Researcher: The target is a MarR family EPS-associated transcriptional regulator from Pseudomonadota.

Target sequence: MTPREQAQLRILKNLEDSPGISQRVLAERLGISLGKTNYLLKALLEKGLIKVGNFRRSGSKLGYLYLLTPQGIEQKLSLTRAYLARKEAEYEALRAEIAALHVELSTAADSNAPGEKSIQNPVTKP

Starting antibody Fv, numbered sequentially along each chain: VH: QITLKESGPTLVKPTQTLTLTCTVSGFSLTSYDVHWIRQPPGKALEWLGVIWTDDDTAYNAAFMSRLTITKDNSKNQVVLTMNNMDPVDTATYYCARVDTKTGAFDYWGQGTLVTVSS VL: DIQMTQSPSSLSASVGDRVTITCKASQDIDNQLAWYQQKPGKAPKLLIYDATNRATGVPDRFSGSGYGTDFTFTISSLQPEDIATYFCQQYYFGAYTFGQGTKLEIK

This is the structural model for those sequences.
């Protein structure tokens, strides 16, 4: 998943949770530049993944609401599935690495354990 | 002292590839986005593209098929490559810095005039 | 695409006059608009950002106002060194777009 795709997913999630969020606050939350946030929002609008909702007039001031379209919700889910799949693969690789290290340490401990030598000592009874 | 300086060829033949280098000083390319903008003689400024602090890029759709912007943070250089130059691409080319919080171009290079002519 | 329509395209005024230039955005851009000064043969210089904030070192005679779609740039008392082209730029949506510019001359 590219950095742009990760940012896109985070934008869609933030807009679902906070449709009235300003671009500046969104950029701060994402840790990316305001310019990249603006660009990604424009791309989402152009692809029909989000839409501008009803304007709210407050003291002669117009405001935007960013709403996910049905296509936007599907894209969010698709990106979420891709992100999850990658994280599951990373988890499985890490789990395998940890398991291999556990085996290595157990094997080393067994090799160094007292009394595990395979030597033949005759048992003699008096 | 924050500076940006464009360097590269000033004369290019039609169909050739233009490569311009923006060398920056006084700030880190990991902290500020750098854009390329051009101005044809006597005409309005045209935004070409950006390379963001995380190395991702975006390009003006009108030029998208011909543009590549790359950078080397350790060399303080941002490089514009533009393929298949045409006489209409004759312009002064600028690199400019954007503060990640404001979006405005707070520092510009002096610009370099690139003439595309047979 | 957000279009920036700037007026007038040219303007002639006397030293000491109040000069007003407008920009209209094709859609609401909040306060994310900048004004630049460009003298012949020189790079643009940022004067105003976020519609109303003067950039560092910019004289008090330069000011900006507006919000949403209608923005105004004002020089309160024109000086001889203010001969230049002035233009606005939006940075609210994606790729930046610029006004066509206003060429300011002194009578």
């Amino acid at each position: 998943m590219t950095p742009r795709e990760q940012a896109q997913l985070r934008i869609l999630k933030n807009l679902e949770d906070s449709p009235g969020i300003s671009q500046r606050v969104l950029a701060e939350r994402l840790g990316i530049s305001l310019g990249k946030t603006n660009y990604l929002l424009k791309a989402l609008l152009e692809k029909g993944l989000i839409k501008v909702g009803n304007f709210r007039r407050s003291g002669s001031k117009l405001g935007y609401l960013y709403l996910l379209t049905p296509q936007g919700i599907e894209q969010k889910l698709s990106l979420t599935r891709a992100y999850l799949a990658r994280k599951e693969a990373e988890y499985e690789a890490l789990r395998a690495e940890i398991a291999a290290l556990h085996v290595e340490l157990s094997t080393a401990a067994d090799s160094n354990a007292p009394g595990e030598k395979s030597i033949q000592n005759p048992v003699t009874k008096p | 002292q924050i500076t940006l300086k464009e360097s590269g060829p000033t004369l290019v033949k039609p169909t050739q590839t233009l490569t311009l280098t923006c060398t920056v000083s006084g700030f880190s390319l990991t902290s500020y986005d750098v854009h390329w903008i051009r101005q044809p003689p006597g005409k309005a400024l045209e935004w070409l593209g950006v390379i963001w602090t995380d190395d991702d890029t975006a390009y003006n759709a009108a030029f998208m098929s011909r543009l590549t912007i790359t950078k080397d943070n350790s060399k303080n250089q941002v490089v514009l490559t533009m393929n298949n130059m045409d006489p209409v691409d004759t312009a002064t080319y600028y690199c400019a810095r954007v503060d990640t919080k404001t979006g405005a171009f707070d520092y510009w290079g002096q610009g370099t005039l690139v003439t595309v002519s047979s | 695409d957000i279009q920036m329509t700037q007026s007038p395209s040219s303007l002639s005024a006397s030293v000491g006059d109040r000069v007003t230039i407008t920009c209209k955005a094709s859609q609401d851009i909040d306060n994310q608009l900048a004004w630049y000064q460009q003298k012949p043969g020189k790079a643009p210089k940022l004067l105003i950002y976020d519609a109303t904030n003067r950039a560092t070192g910019v004289p008090d005679r330069f000011s900006g106002s507006g919000y949403g779609t209608d923005f105004t740039f004002t020089i309160s008392s024109l000086q001889p060194e203010d001969i230049a082209t002035y233009f606005c730029q939006q940075y609210y949506f994606g790729a930046y777009t610029f006004g066509q510019g206003t060429k300011l001359e002194i009578k």

Modeller: All the structures and outcomes here are computed predictions, untested by experiment.

Researcher: What does VH W52->Y do in CDR-H2?

Modeller: The design ranks about the same, so tryptophan stays. Both rings lie against target G35, K36 and Y39, suggesting that either aromatic side chain can cover this stretch of helix.

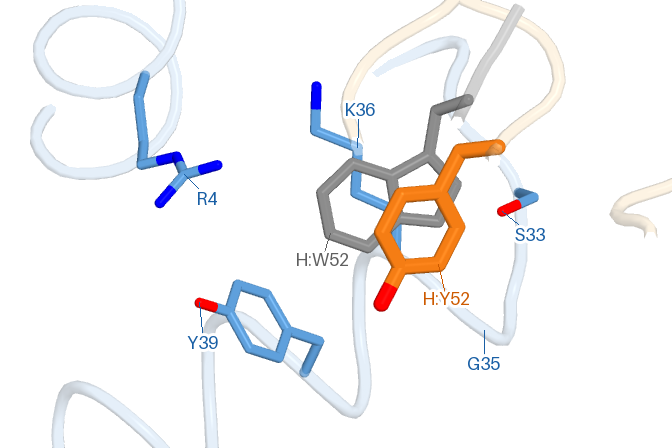
VH W52->Y near target G35, K36 and Y39, with the old side chain gray, the new one orange and target residues blue. Only one of the repeated predictions is pictured each time, with dashes for its possible hydrogen bonds; the discussion ignores those that don't recur across predictions.

Researcher: And VH T100->F in CDR-H3?

Modeller: Predicted binding is essentially unchanged, and threonine is kept. It touches target S33 and makes a backbone hydrogen bond with target L34. Phenylalanine loses that bond but reaches target I32 as well as S33, while VL F93 gains a backbone bond to target N38. These changes may cancel out.

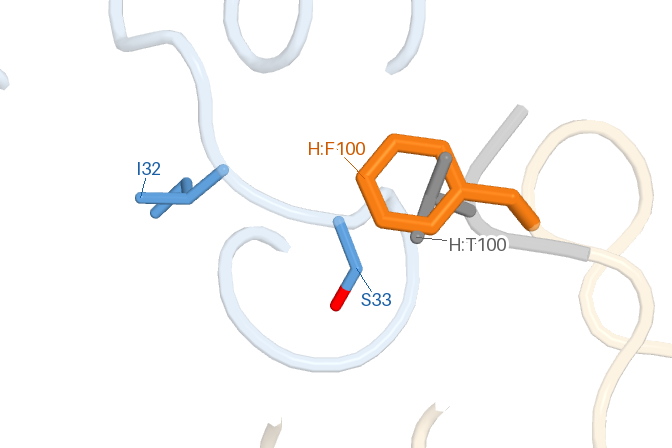
VH T100->F beside target I32 and S33.

Researcher: How does VL Y92->S in CDR-L3 fare?

Modeller: It ranks better and becomes the running best. Tyrosine rests against target Q23 and Y64 and hydrogen-bonds to Y66, with backbone bonds to Q23 and N38. Serine instead hydrogen-bonds to target Y64. Elsewhere, VL D28 gains a bond to target N54, VL D30 meets target Y64, and VL Y67 moves from target K61 to L62, although VH T100 loses its hold on target S33 and L34. The smaller residue may let neighbouring CDR-L1 settle closer.

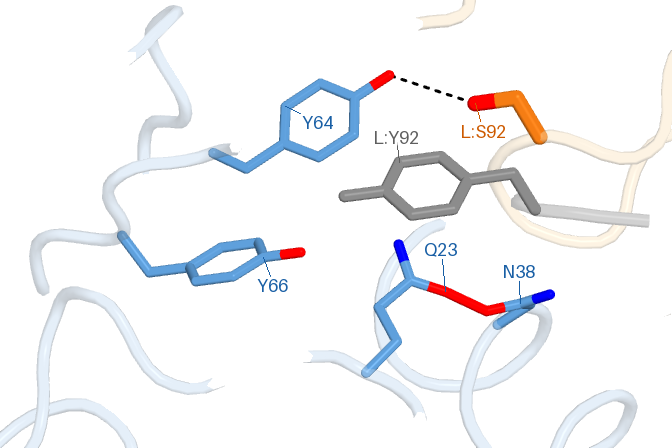
VL Y92->S among target Q23, N38, Y64 and Y66.

Researcher: What about VH K101->Q in CDR-H3?

Modeller: The ranking holds level, so lysine remains. Glutamine keeps the backbone hydrogen bond to target R24 but no longer nestles against it, and VL Y67 loses contact with target L62. The positive charge here seems to matter little.

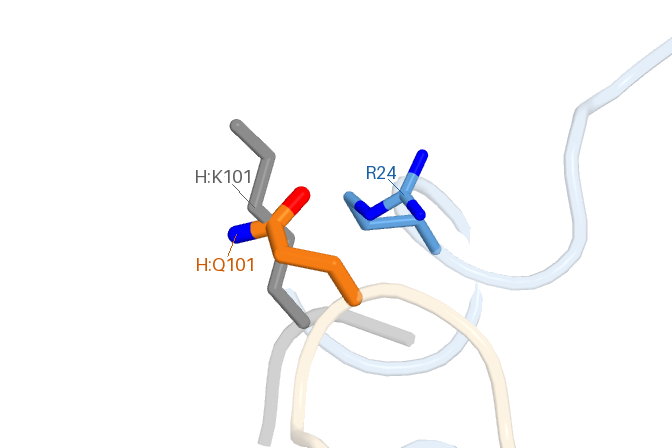
VH K101->Q next to target R24.

Researcher: What happens with VL D28->F in CDR-L1?

Modeller: Predicted affinity is higher, and this replacement joins VL S92 in the running best. Aspartate touches and hydrogen-bonds to target N54. Phenylalanine gives up that bond but spreads across target N54, L62 and Y64, adding a backbone bond to Y64. VL Q32 also gains a bond to target Q23, while VH D54 sits less closely against target K36. A large nonpolar ring probably suits the leucine and tyrosine of this target loop better than a carboxylate does.

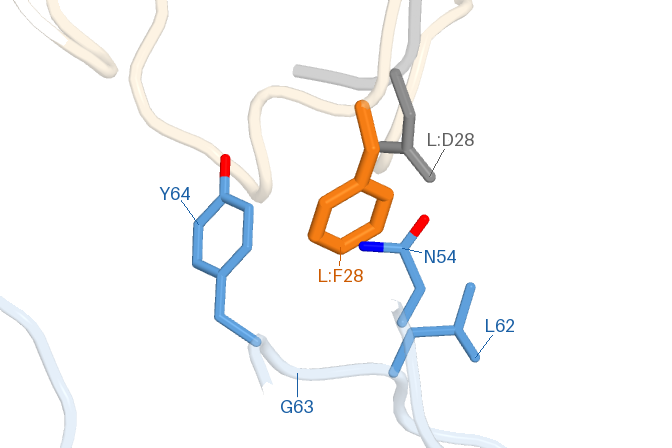
VL D28->F with target N54, L62, G63 and Y64.

Researcher: And VL F93->G in CDR-L3?

Modeller: Predicted affinity hardly moves, so the running best stands. Phenylalanine sits among target L41, K42, V52, Y64 and Y66, whereas glycine only grazes N38 and K42. VL N31 gains a hydrogen bond to target R24, but VL F28 loses contact with target N54, and VL D30 and S92 lose interactions with target Y64. The contacts do not explain why so much loss is tolerated.

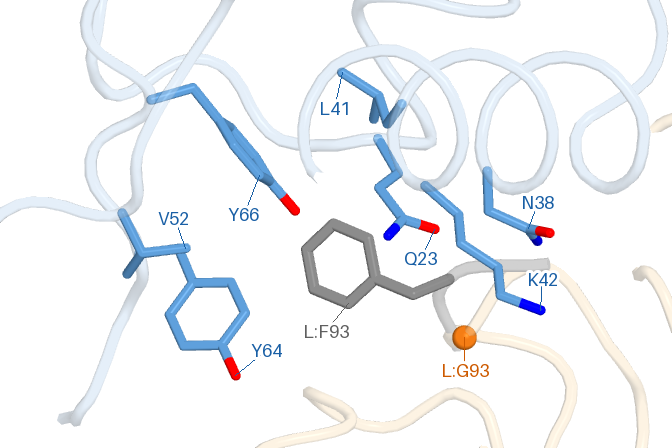
VL F93->G amid target N38, L41, K42, V52, Y64 and Y66.

Researcher: What comes of VH W52->I?

Modeller: It ranks far worse and is dropped. Tryptophan covers target G35, K36 and Y39, but the isoleucine design cannot be placed reliably, so its contacts are unknown. Since tyrosine is tolerated, the likely requirement is a flat aromatic face against the helix, which a branched aliphatic side chain lacks.

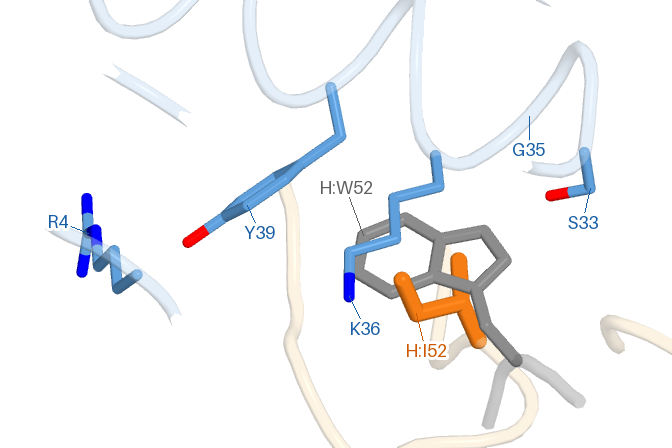
VH W52->I with target G35, K36 and Y39.

Researcher: How about VL F93->S?

Modeller: Predicted binding is much weaker, and phenylalanine stays. Its nonpolar contacts give way to backbone hydrogen bonds from VL S92, S93 and G94 to target N38. The same VL F28, D30 and S92 interactions disappear as with glycine. A small polar group may suit this largely hydrophobic patch poorly, since losing the ring cannot alone explain the result.

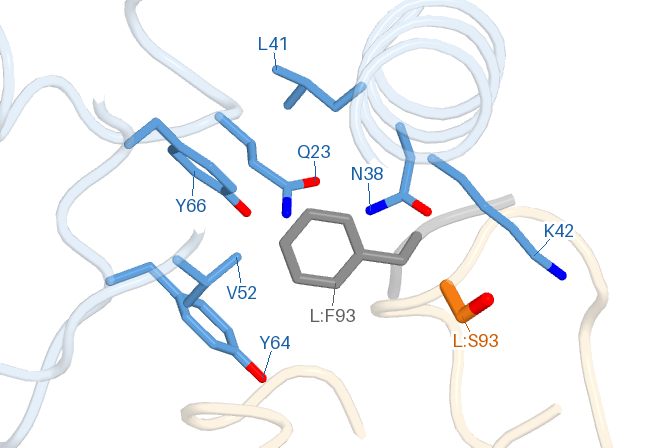
VL F93->S near target N38, L41, K42, V52, Y64 and Y66.

Researcher: And VL F93->I?

Modeller: The modelled interface deteriorates sharply, so this replacement is set aside. Isoleucine still meets target K42, Y64 and Y66 and adds L45, but loses L41 and V52. VL S92 gains a backbone bond to target N38. Hydrophobicity is evidently not enough. Perhaps the loop needs either phenylalanine's fit or glycine's backbone freedom, and neither isoleucine nor serine supplies them.

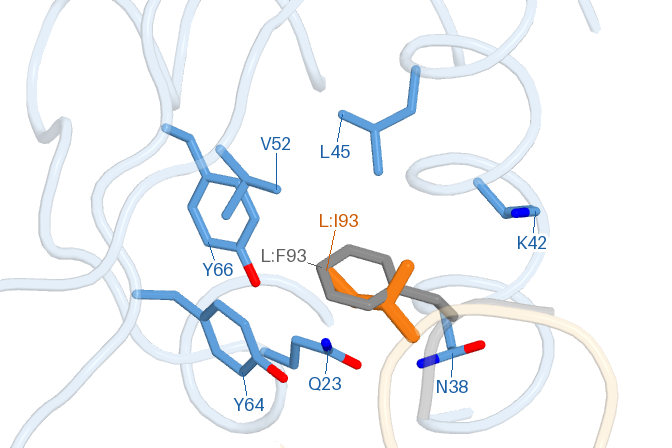
VL F93->I beside target K42, L45, V52, Y64 and Y66.

Researcher: What does VL Y91->T do in the same loop?

Modeller: Predicted affinity is lower, so tyrosine is retained. Both residues make a backbone hydrogen bond to target N38. VL I29 gains a backbone bond to target Y64, while VL Q32 loses its bond to target Q23. The ring may help position its neighbours, though the evidence is indirect.

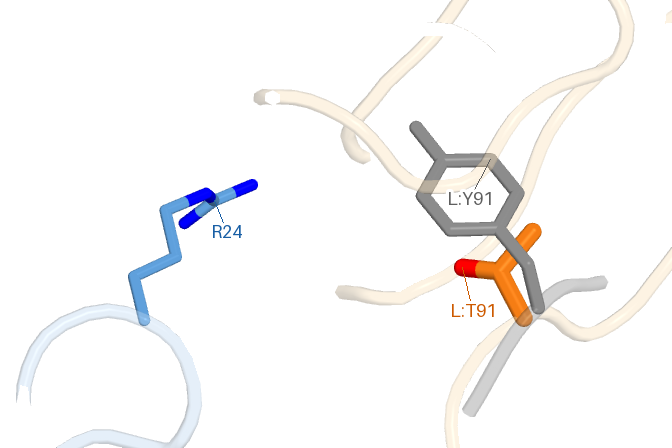
VL Y91->T, shown with target R24.

Researcher: What about VH A58->R in CDR-H2?

Modeller: That design ranks worse, and alanine stays. Both side chains touch target Y39, and VH D54 regains close contact with target K36, so the contacts offer no clear cause. A long, positive side chain may be unwelcome near a target helix bearing K36 and K42.

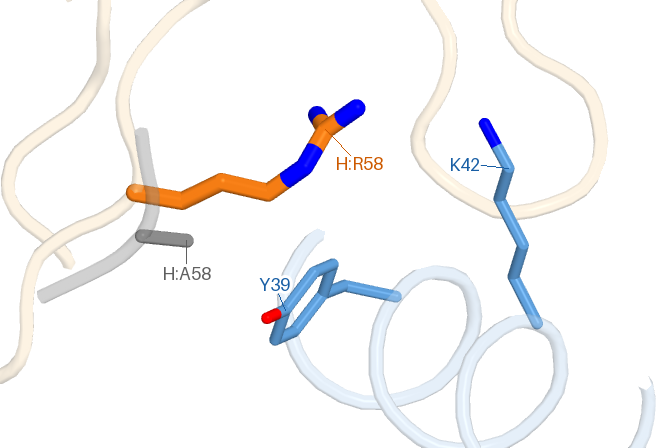
VH A58->R near target Y39 and K42.

Researcher: What if VH A58->G, VL S92->Y and VL F93->G come together?

Modeller: The modelled interface improves, and all three enter the running best. VH G58 only brushes target Y39, but VH W47 now lies against that ring and VH Y59 makes a backbone hydrogen bond to it, as though removing the methyl group makes room.

VL Y92 trades serine's bond to target Y64 for close contact with target Q23 and Y64, a backbone bond to Q23 and a hydrogen bond to Y66. VL G93 surrenders phenylalanine's contacts, possibly freeing space for that tyrosine. VL Q32 gains contact with target L34, while VL F28 loses target N54 and its backbone bond to Y64, and VL D30 parts from target Y64. No single replacement can take the credit.

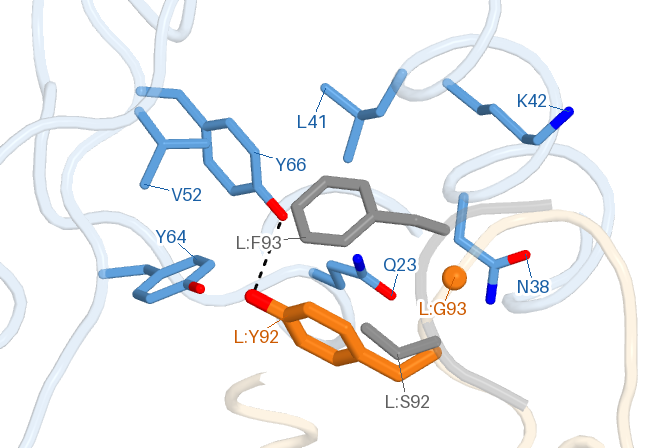
VL F93->G and VL S92->Y among target Q23, N38, K42, Y64 and Y66.

Researcher: And VH D55->G, VH T102->S and VL D30->G together?

Modeller: Predicted binding is weaker, so none is carried forward. Before and after, VH position 55 in CDR-H2 has no lasting target contact, and VH position 102 in CDR-H3 only skims target R24 and L34. VL position 30 in CDR-L1 swaps a faint contact with target S22 for one with Y64.

Yet the pose shifts. VH W47 and Y59 lose their interactions with target Y39, and VL Q32 bonds to target Y64 instead of Q23. VH D54 draws closer to target K36 and VL Y92 gains a backbone bond to target N38, apparently without compensating. The new glycines may loosen the loops, but the effects cannot be separated.

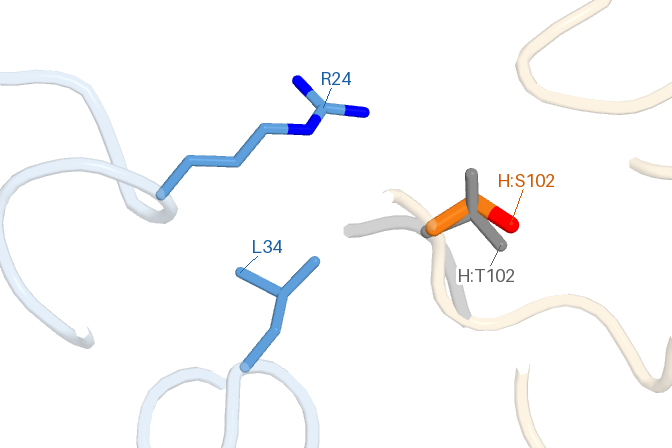
VH T102->S near target R24 and L34, with the old binder laid onto the new pose.

Researcher: How does VH G58->K fare?

Modeller: Predicted affinity is far lower, and glycine stays. Lysine makes fuller contact with target Y39, but VH W47 and Y59 lose theirs, and VH T57 loses its backbone bond to target R4. VL Y92 gains one to target N38. As with arginine, bulk or positive charge is a plausible cause.

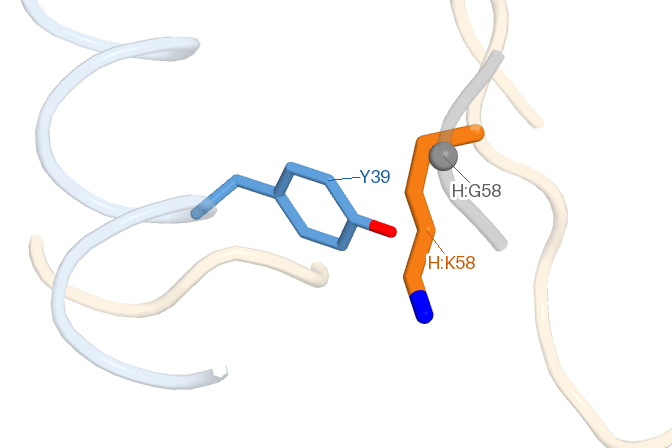
VH G58->K beside target Y39.

Researcher: Which design is best overall?

Modeller: The one carrying VH A58->G, VL D28->F and VL F93->G, with VL position 92 back to tyrosine. It ranks far better than the start, and its interface is predicted with confidence.

Its sequence is: VH: QITLKESGPTLVKPTQTLTLTCTVSGFSLTSYDVHWIRQPPGKALEWLGVIWTDDDTGYNAAFMSRLTITKDNSKNQVVLTMNNMDPVDTATYYCARVDTKTGAFDYWGQGTLVTVSS VL: DIQMTQSPSSLSASVGDRVTITCKASQFIDNQLAWYQQKPGKAPKLLIYDATNRATGVPDRFSGSGYGTDFTFTISSLQPEDIATYFCQQYYGGAYTFGQGTKLEIK

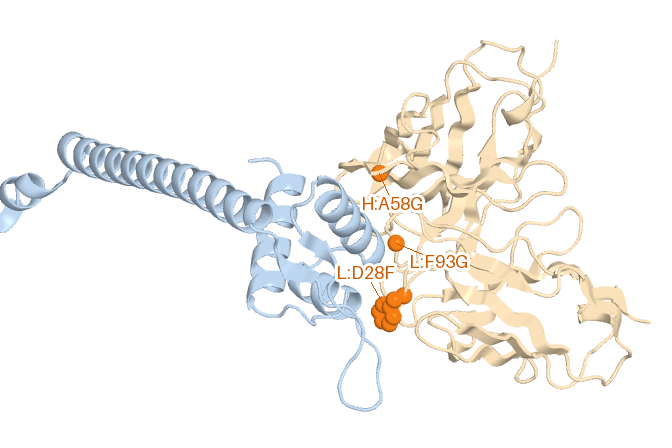
The whole final complex, with the target pale blue, the binder pale orange and side chains that differ from the start as orange spheres.

Researcher: What does this target want from a binder?

Modeller: The predictions favor an aromatic at VH 52 over target G35, K36 and Y39, and a very small residue at VH 58, letting VH W47 and Y59 reach target Y39. They also favor phenylalanine at VL 28 against target L62, G63 and Y64, and tyrosine at VL 91 by target L34 and N38. VL 92 appears to depend on context: serine ranks better in the starting background, but the best design pairs tyrosine with VL G93.

Acidic residues complement the target's positive charges, with VH D54 and D56 at target K36, VH D56 at target R4 and VL D50 at target R24, although no replacement probes these salt bridges.

The predictions argue against isoleucine at VH 52, long basic residues at VH 58, threonine at VL 91, and serine or isoleucine at VL 93. They also caution against trimming several loop residues at once just because these make little contact.